# Nanobody substitutions against a transposase IS200-like protein

The target is a transposase IS200-like domain-containing protein from Eubacteriales.

Target sequence: MLLDLPQRKLQRLKNYDYSQNGAYFVTICTQKQLQLFGKIENKILVLNNAGRMVLDKFAQIPEFYPNISVDKFVVMPNHLHAILMIQRIRTAQGPFPTMQLSDYIHRFKVLTTKLYIEGVRKDSYPPFDKKVWQKSYHDHIIRNEVEYRKIWEYIAINPLKWELDKYYSE

Starting nanobody, numbered sequentially along the chain: QVQLQESGGGLVQAGGSLRLSCAASGNISSDSIMGWYRQAPGKEREFVAGIQGDLLIYADSVKGRFTISRDNAKNTVYLQMNSLKPEDTAVYYCAAIDFRRRARYWGQGTQVTVSS

Here is the predicted structure of the unmutated complex.
Amino acid sequence: MLLDLPQRKLQRLKNYDYSQNGAYFVTICTQKQLQLFGKIENKILVLNNAGRMVLDKFAQIPEFYPNISVDKFVVMPNHLHAILMIQRIRTAQGPFPTMQLSDYIHRFKVLTTKLYIEGVRKDSYPPFDKKVWQKSYHDHIIRNEVEYRKIWEYIAINPLKWELDKYYSE
Amino acid sequence: QVQLQESGGGLVQAGGSLRLSCAASGNISSDSIMGWYRQAPGKEREFVAGIQGDLLIYADSVKGRFTISRDNAKNTVYLQMNSLKPEDTAVYYCAAIDFRRRARYWGQGTQVTVSS
Repeated sequence: MLLDLPQRKLQRLKNYDYSQNGAYFVTICTQKQLQLFGKIENKILVLNNAGRMVLDKFAQIPEFYPNISVDKFVVMPNHLHAILMIQRIRTAQGPFPTMQLSDYIHRFKVLTTKLYIEGVRKDSYPPFDKKVWQKSYHDHIIRNEVEYRKIWEYIAINPLKWELDKYYSE
Repeated sequence: QVQLQESGGGLVQAGGSLRLSCAASGNISSDSIMGWYRQAPGKEREFVAGIQGDLLIYADSVKGRFTISRDNAKNTVYLQMNSLKPEDTAVYYCAAIDFRRRARYWGQGTQVTVSS
């Protein structure tokens, strides 16, 4: 039996210094909330080719950048939710400038837009209206363990309650 | 440390069925995506199906033909593949995507060949 031990997850958060590092709840939406990535039916997520590309590229963020992790993530038909943890680099000479949340999100949008355009040209992805992503994204700074747990649970339940979601459309 | 072992691949005629199994050893969080990718010759490895908590996830190309399931007592994930087509021919990899540990774990792969 594969059991996720919530207390072990919380121990990682218990050791996380929110005053020295960033923790963020992020929502990134498609332009006009178009359902570009697939659909959810009866708690089953069906990803089209574009949705698979988005899932894969978001999952790869921590593989390309050493100071960021993705603690919770879901791709919805017209948006994604994530908890992103960004560690600040410290050296003997003091804190070092690092990429900010907006830099990671910008690079992700640029990459996935490029790949999306290629996919449309190959008749592999559904067409979009001028842009794949909305210009901005929603972010919320996570300040403590209690807030982290509430947001984590929200992301986990979100696909199971898709028909009640504010981004829902038939 | 997570280790994944696939079984169940083979040669089958179009329209046939196969059942892949993936036994996991080690500690994988329940919110990780466990499931299957495949890679045909000359193509990139692509997502096929996965389980994340209670959420079932399918590529649209396999929805309705493939069924993913989990036996928690055996620490095993299954892929039941029905109505197989020649384009399903690939090496199928069991995968566990654990975002928190910044790790993706792969099995060794099992060949599935669908003849016409």

All structures and outcomes here are computed predictions, untested by experiment.

## Round 1: Ala59→Pro

The binder's Ala59, in CDR2, rests against target Arg52. Is binding preserved with Ala59→Pro?

Result: No, predicted binding is greatly reduced. Proline only grazes target Val46 and Leu47. Binder Arg100 gains a hydrogen bond to target Tyr148, but binder Asp60 loses its backbone bond to Leu47, and Asp31 leaves target Trp152. The rigid ring probably distorts the backbone pairing with the target's strand.

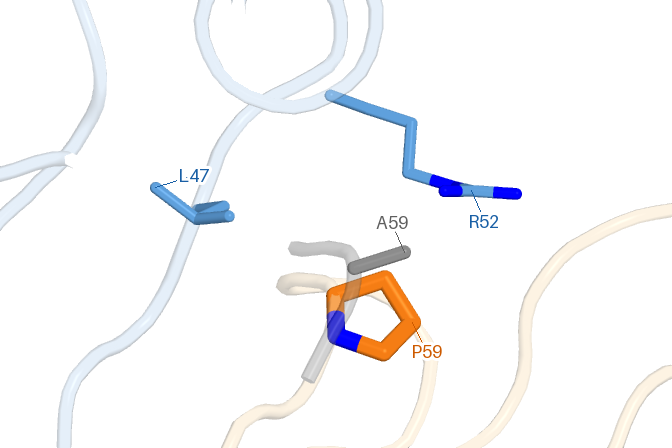
Ala59→Pro near target Leu47 and Arg52, with the old side chain gray, the new one orange and target residues blue. Here and below, any dashes link polar atoms that lie close in one sampled model; the text goes by what most predictions agree on, which may be fewer bonds.

## Round 2: Gly26→Arg + Ile28→Leu + Ser29→Asn

Of these CDR1 residues, only Ser29 reaches the target, brushing Lys9. Do the substitutions enhance binding?

Result: No, predicted binding is essentially unaltered, and the starting design remains the current lead. Arg26 skims target Arg8, while Leu28 and Asn29 make no lasting contact. This stretch seems peripheral.

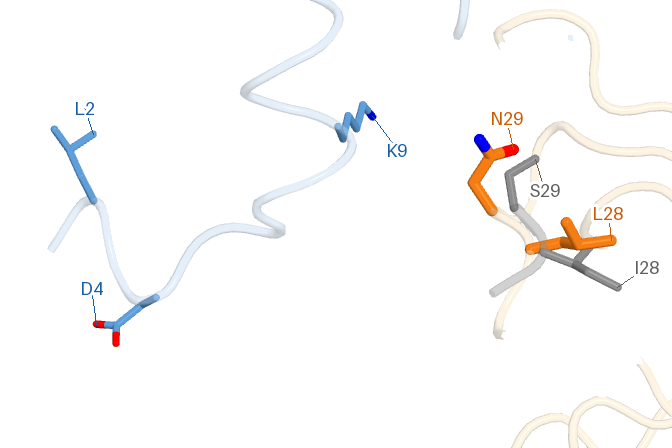
Ser29→Asn + Ile28→Leu near target Leu2, Asp4 and Lys9.

## Round 3: Tyr58→Met + Arg101→Lys + Arg102→Lys

In CDR2, Tyr58 lies against target Ile44 and pairs backbones with Leu45 and Leu47. In CDR3, Arg101 brushes target Arg12, while Arg102 touches Pro62 and hydrogen-bonds to the Pro66 and Ile68 backbones. How should this variant rank against the current lead?

Result: Above it in predicted binding, so all three substitutions carry forward. Met58 keeps tyrosine's contacts, Lys101 has no steady partner, and Lys102 retains Pro62 and Pro66. Binder Lys63 trades target Ile44 for a salt bridge with Glu41, and binder Ile33 meets target Phe73. These new contacts may help, but no single substitution can be credited.

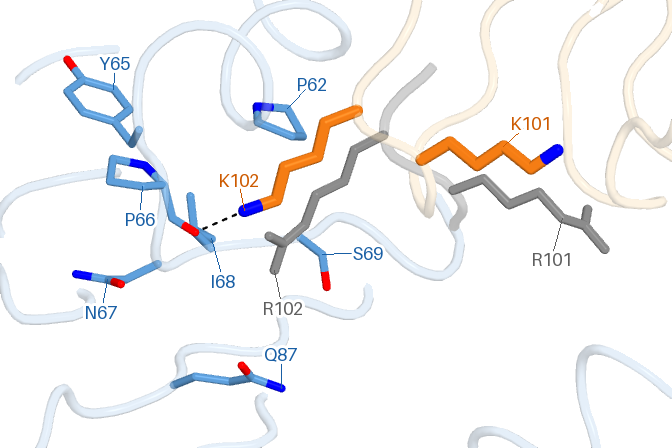
Arg102→Lys + Arg101→Lys near target Pro62, Pro66 and Ile68.

## Round 4: Leu55→Arg + Ala59→Pro

In CDR2, the binder's Leu55 nestles against target Leu45 and Pro159, and its Ala59 against Arg52. If we introduce this pair, what happens to binding?

Result: Predicted binding decreases sharply. The nanobody adopts a different pose, with neither new residue in steady contact. Proline was already costly alone, and a charged arginine probably suits leucine's hydrophobic site poorly.

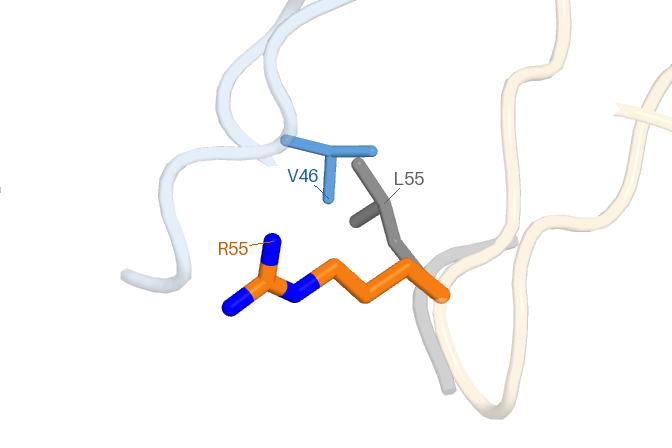
Leu55→Arg near target Val46, with the old binder laid onto the new pose.

## Round 5: Phe99→Trp

Phe99, in CDR3, sits on a hydrophobic patch of target Ala59, Val70 and Phe73. Is Phe99→Trp harmful or helpful?

Result: Helpful, according to the prediction, and the variant becomes the current lead. Tryptophan covers the same residues, perhaps more fully with its larger ring. Binder Arg100 gains a hydrogen bond to the target's Asp71 backbone, although binder Ile33 and Ala59 lose their target contacts.

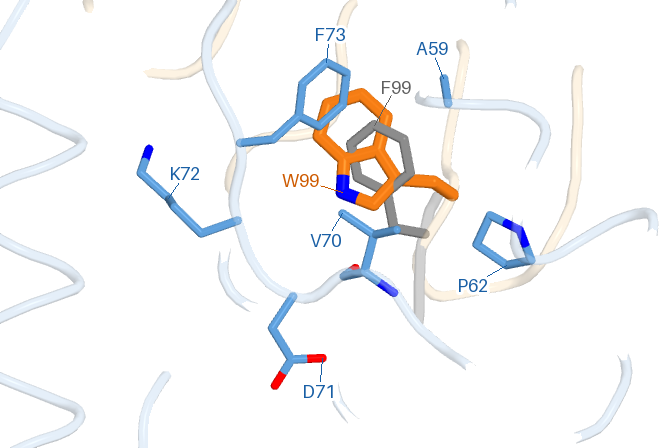
Phe99→Trp near target Ala59, Val70 and Phe73.

## Round 6: Ser32→Ala + Trp99→Phe

Ser32, in CDR1, has no steady target partner, while Trp99 covers target Ala59, Val70 and Phe73. Before this pair goes on the order sheet, does it hurt binding?

Result: No, it is predicted to help, and both substitutions carry forward. Phe99 touches Val70 and Phe73, and binder Arg100 loses its bond to Asp71. This design differs from the round 3 lead only by Ser32→Ala, which points to alanine as the source of the gain over that design. Ala32 has no steady contact, so the contacts leave this unexplained; it may influence the loop's shape.

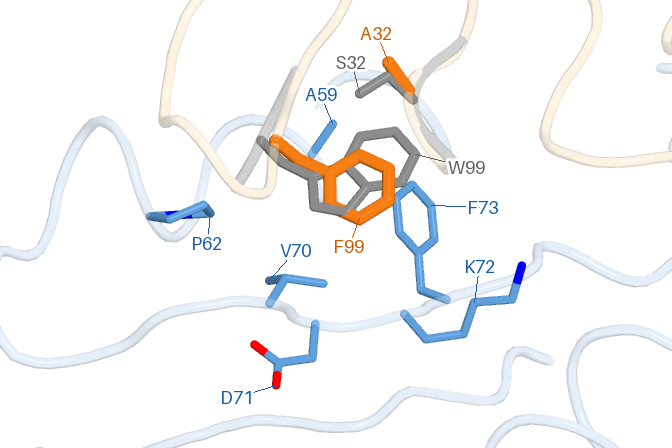
Trp99→Phe + Ser32→Ala near target Val70 and Phe73.

## Round 7: Ser30→Tyr + Asp31→Ala + Arg104→Lys

In CDR1, Ser30 has no regular partner and Asp31 leans on target Trp152. Arg104, in CDR3, forms salt bridges with target Asp56 and Glu63 and hydrogen-bonds to the Asp56 backbone. Is binding preserved in this variant?

Result: No, computed binding is much reduced. Tyr30 reaches Trp152, but Ala31 only skims it and Asp71. Lys104 holds Glu63 and loses Asp56. Arginine's broad guanidinium group may span both acids better, though the substitution at 31 could also contribute.

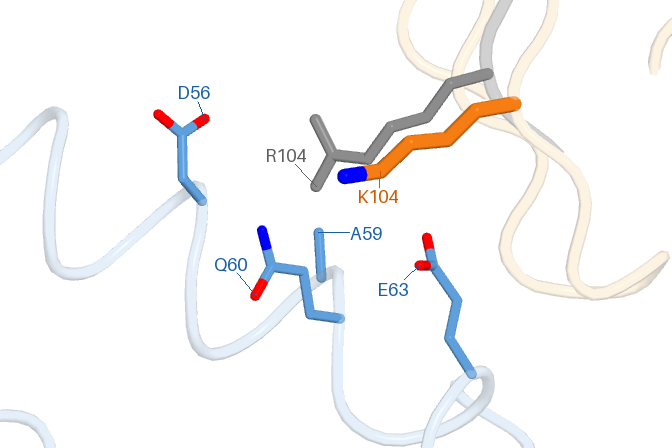
Arg104→Lys near target Asp56 and Glu63.

## Round 8: Asp31→Ser

The current lead's Asp31 lies against target Trp152. Does Asp31→Ser enhance binding?

Result: No, predicted binding is diminished. Serine leaves Trp152, instead touching target Lys72 and hydrogen-bonding to the Asp71 backbone. Binder Arg100 and Lys102 also gain bonds to the target backbone. The Trp152 contact, or aspartate's charge, seems worth more than these additions.

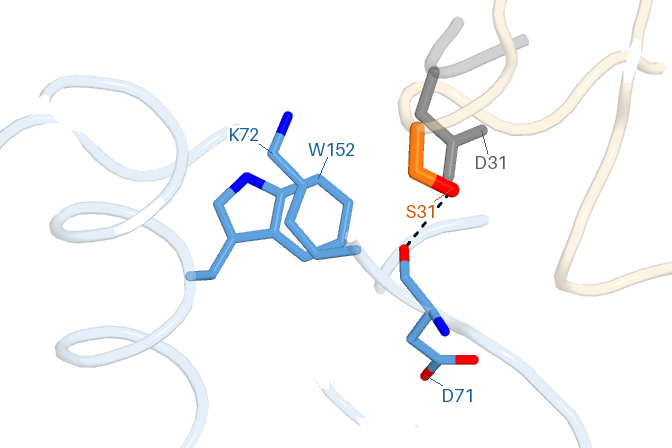
Asp31→Ser near target Asp71, Lys72 and Trp152.

## Round 9: Phe99→Tyr

The binder's Phe99 rests on target Val70 and Phe73. How should Phe99→Tyr rank against the current lead?

Result: Level with it in predicted binding, so phenylalanine stays. Tyrosine keeps both partners and adds target Ala59 and Lys72. The aromatic ring probably does the work, with the hydroxyl merely tolerated.

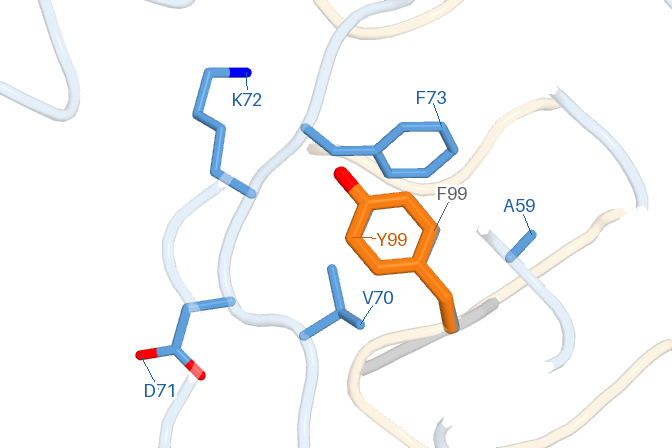
Phe99→Tyr near target Ala59, Val70, Lys72 and Phe73.

## Round 10: Leu56→Tyr + Lys102→Tyr + Arg104→Gly

Leu56, in CDR2, touches target Ile44 and pairs backbones with Leu45. In CDR3, Lys102 meets target Pro62, and Arg104 bridges Asp56 and Glu63. If we make these substitutions, what happens to binding?

Result: Predicted binding decreases steeply, and no reliable pose emerges. Glycine cannot form arginine's salt bridges, which is a plausible cause, but either tyrosine may share the blame.

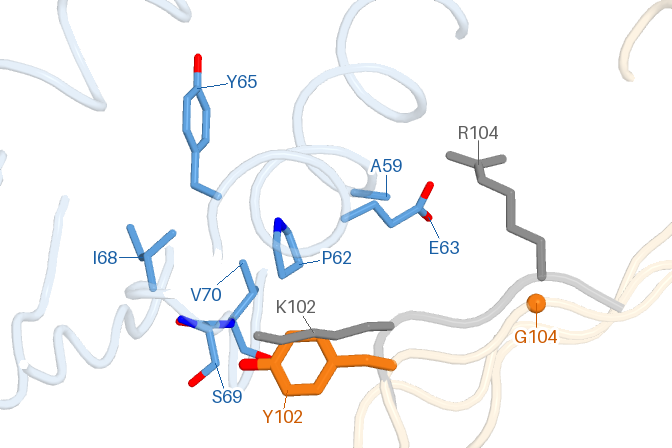
Lys102→Tyr + Arg104→Gly near target Pro62 and Glu63, with the variant laid onto the earlier design's pose.

## Round 11: Leu55→Val + Arg100→Phe

The binder's Leu55 contacts target Leu45 and Pro159, while Arg100, in CDR3, just grazes Val70. Is this pair harmful or helpful?

Result: Very harmful, the prediction suggests. Val55 keeps Pro159 but loses Leu45, probably because it is shorter. Phe100 settles against target Arg8, Lys9 and Arg12. Binder Asp31 gains a salt bridge with Lys9, while binder Gln52 loses its hydrogen bond to the target's Phe73 backbone. Either substitution could be responsible.

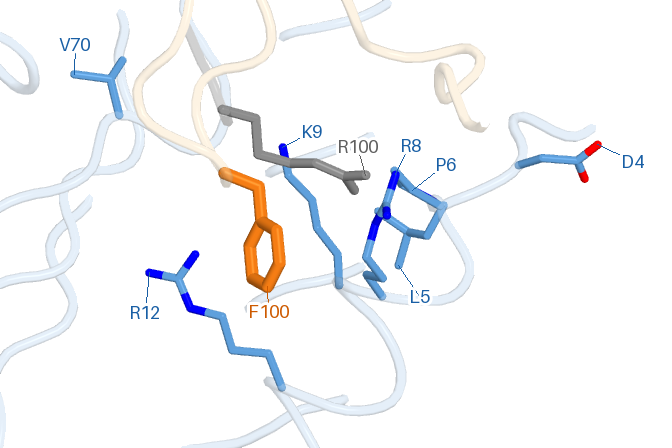
Arg100→Phe near target Arg8, Lys9 and Arg12.

## Round 12: Ile33→Val + Ile57→Val + Phe99→Met

Ile33, in CDR1, touches the target's Leu55. Ile57, in CDR2, meets target Leu45 and Leu47, and Phe99 covers Val70 and Phe73. Before we order this variant, do the substitutions hurt binding?

Result: Yes, predicted binding suffers badly, and the binder's placement is uncertain. Shortening both isoleucines and removing the aromatic ring may together leave too little hydrophobic packing.

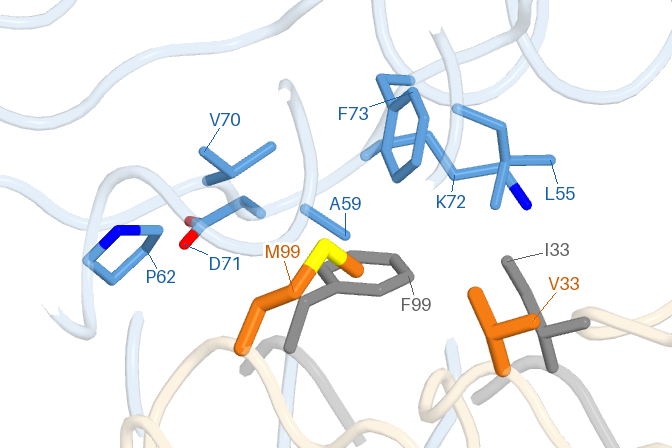
Phe99→Met + Ile33→Val near target Leu55, Val70 and Phe73.

## Round 13: Ser30→Gly + Met58→Gly + Phe99→Asn

The binder's Ser30 has no steady partner. Met58 touches target Ile44 and pairs backbones with Leu45 and Leu47, while Phe99 sits on Val70 and Phe73. Is binding preserved with these replacements?

Result: No, modelled binding is severely reduced. Gly30 brushes target Gln11. Gly58 keeps the backbone bonds but loses Ile44, and Asn99 keeps Val70 but loses Phe73. Backbone pairing probably needs the support of hydrophobic side chains.

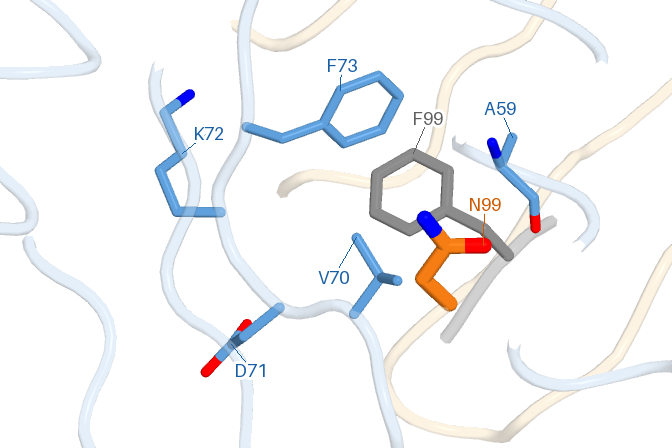
Phe99→Asn near target Val70 and Phe73.

## Round 14: Arg100→Met

The binder's Arg100 makes only a glancing contact with target Val70. Does Arg100→Met enhance binding?

Result: No, predicted binding is greatly diminished. Methionine lies against target Asp71, binder Glu46 forms a salt bridge with target Arg52, and binder Lys102 touches target Ser69. These contacts do not explain the drop. Arginine's charge may matter near Asp71, which would also fit the decline with Phe100 in round 11.

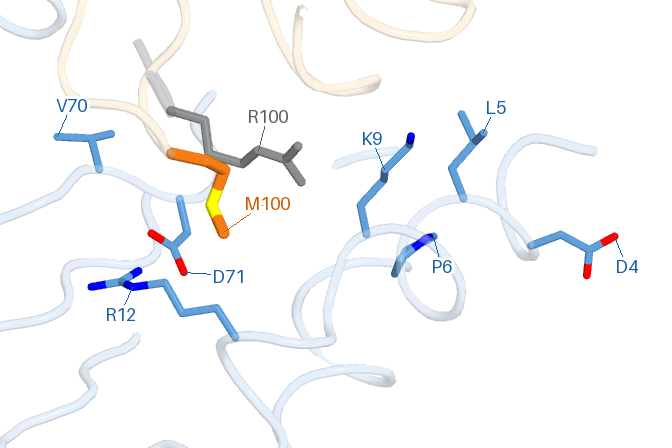
Arg100→Met near target Val70 and Asp71.

## Round 15: Leu55→Phe + Leu56→Ser

The binder's Leu55 meets target Leu45 and Pro159, while Leu56 touches Ile44 and pairs backbones with Leu45. How should this variant rank against the current lead?

Result: Far below it in predicted binding, with no trustworthy pose. Phenylalanine may crowd its site, and serine offers Ile44 little hydrophobic surface, but their effects cannot be separated.

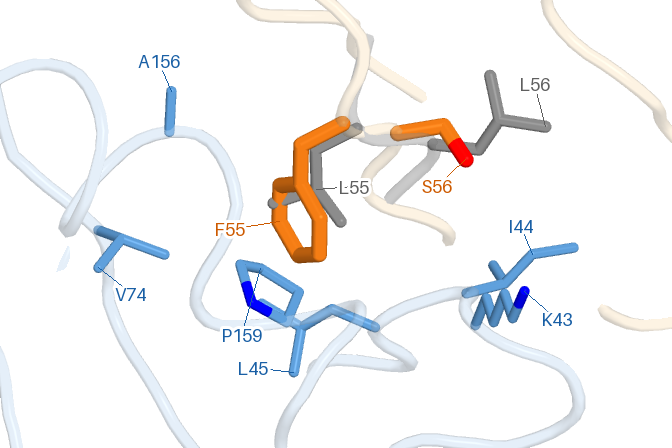
Leu55→Phe + Leu56→Ser near target Ile44, Leu45 and Pro159.

## What the target favors

The best design comes from round 6 and carries Ser32→Ala + Tyr58→Met + Arg101→Lys + Arg102→Lys. It is predicted to bind far better than the start, with a confidently modelled interface.

Final sequence: QVQLQESGGGLVQAGGSLRLSCAASGNISSDAIMGWYRQAPGKEREFVAGIQGDLLIMADSVKGRFTISRDNAKNTVYLQMNSLKPEDTAVYYCAAIDFRKKARYWGQGTQVTVSS

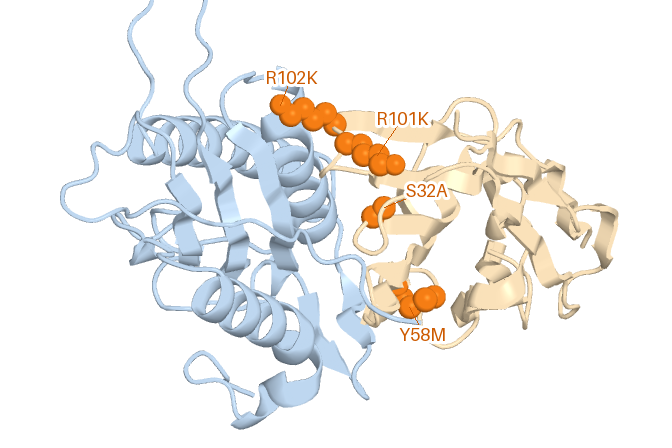
The final complex, with the target pale blue, the binder pale orange and side chains that differ from the start as orange spheres.

The predictions favor a binder that pairs its backbone with target Leu45 and Leu47 through positions 56, 58 and 60. Hydrophobic Leu55, Leu56, Ile57 and Met58 support that pairing by covering target Ile44, Leu45, Leu47 and Pro159. At the edges, binder Phe47 and Ala59 meet target Arg52, and Lys63 pairs with target Glu41.

In CDR3, they favor an aromatic residue at 99 over target Val70 and Phe73, arginine at 100, and arginine at 104 to bridge target Asp56 and Glu63. Lysine at 102 is compatible with target Pro62. In CDR1, they favor Asp31 against target Trp152, alanine at 32, and Ile33 against target Leu55.

The clearest substitutions to avoid, each tested alone, are proline at binder position 59, serine at 31 and methionine at 100. Replacing binder Leu55, Leu56 or Arg104, or removing the ring at 99, also looks unfavorable, though that evidence comes only from combined substitutions.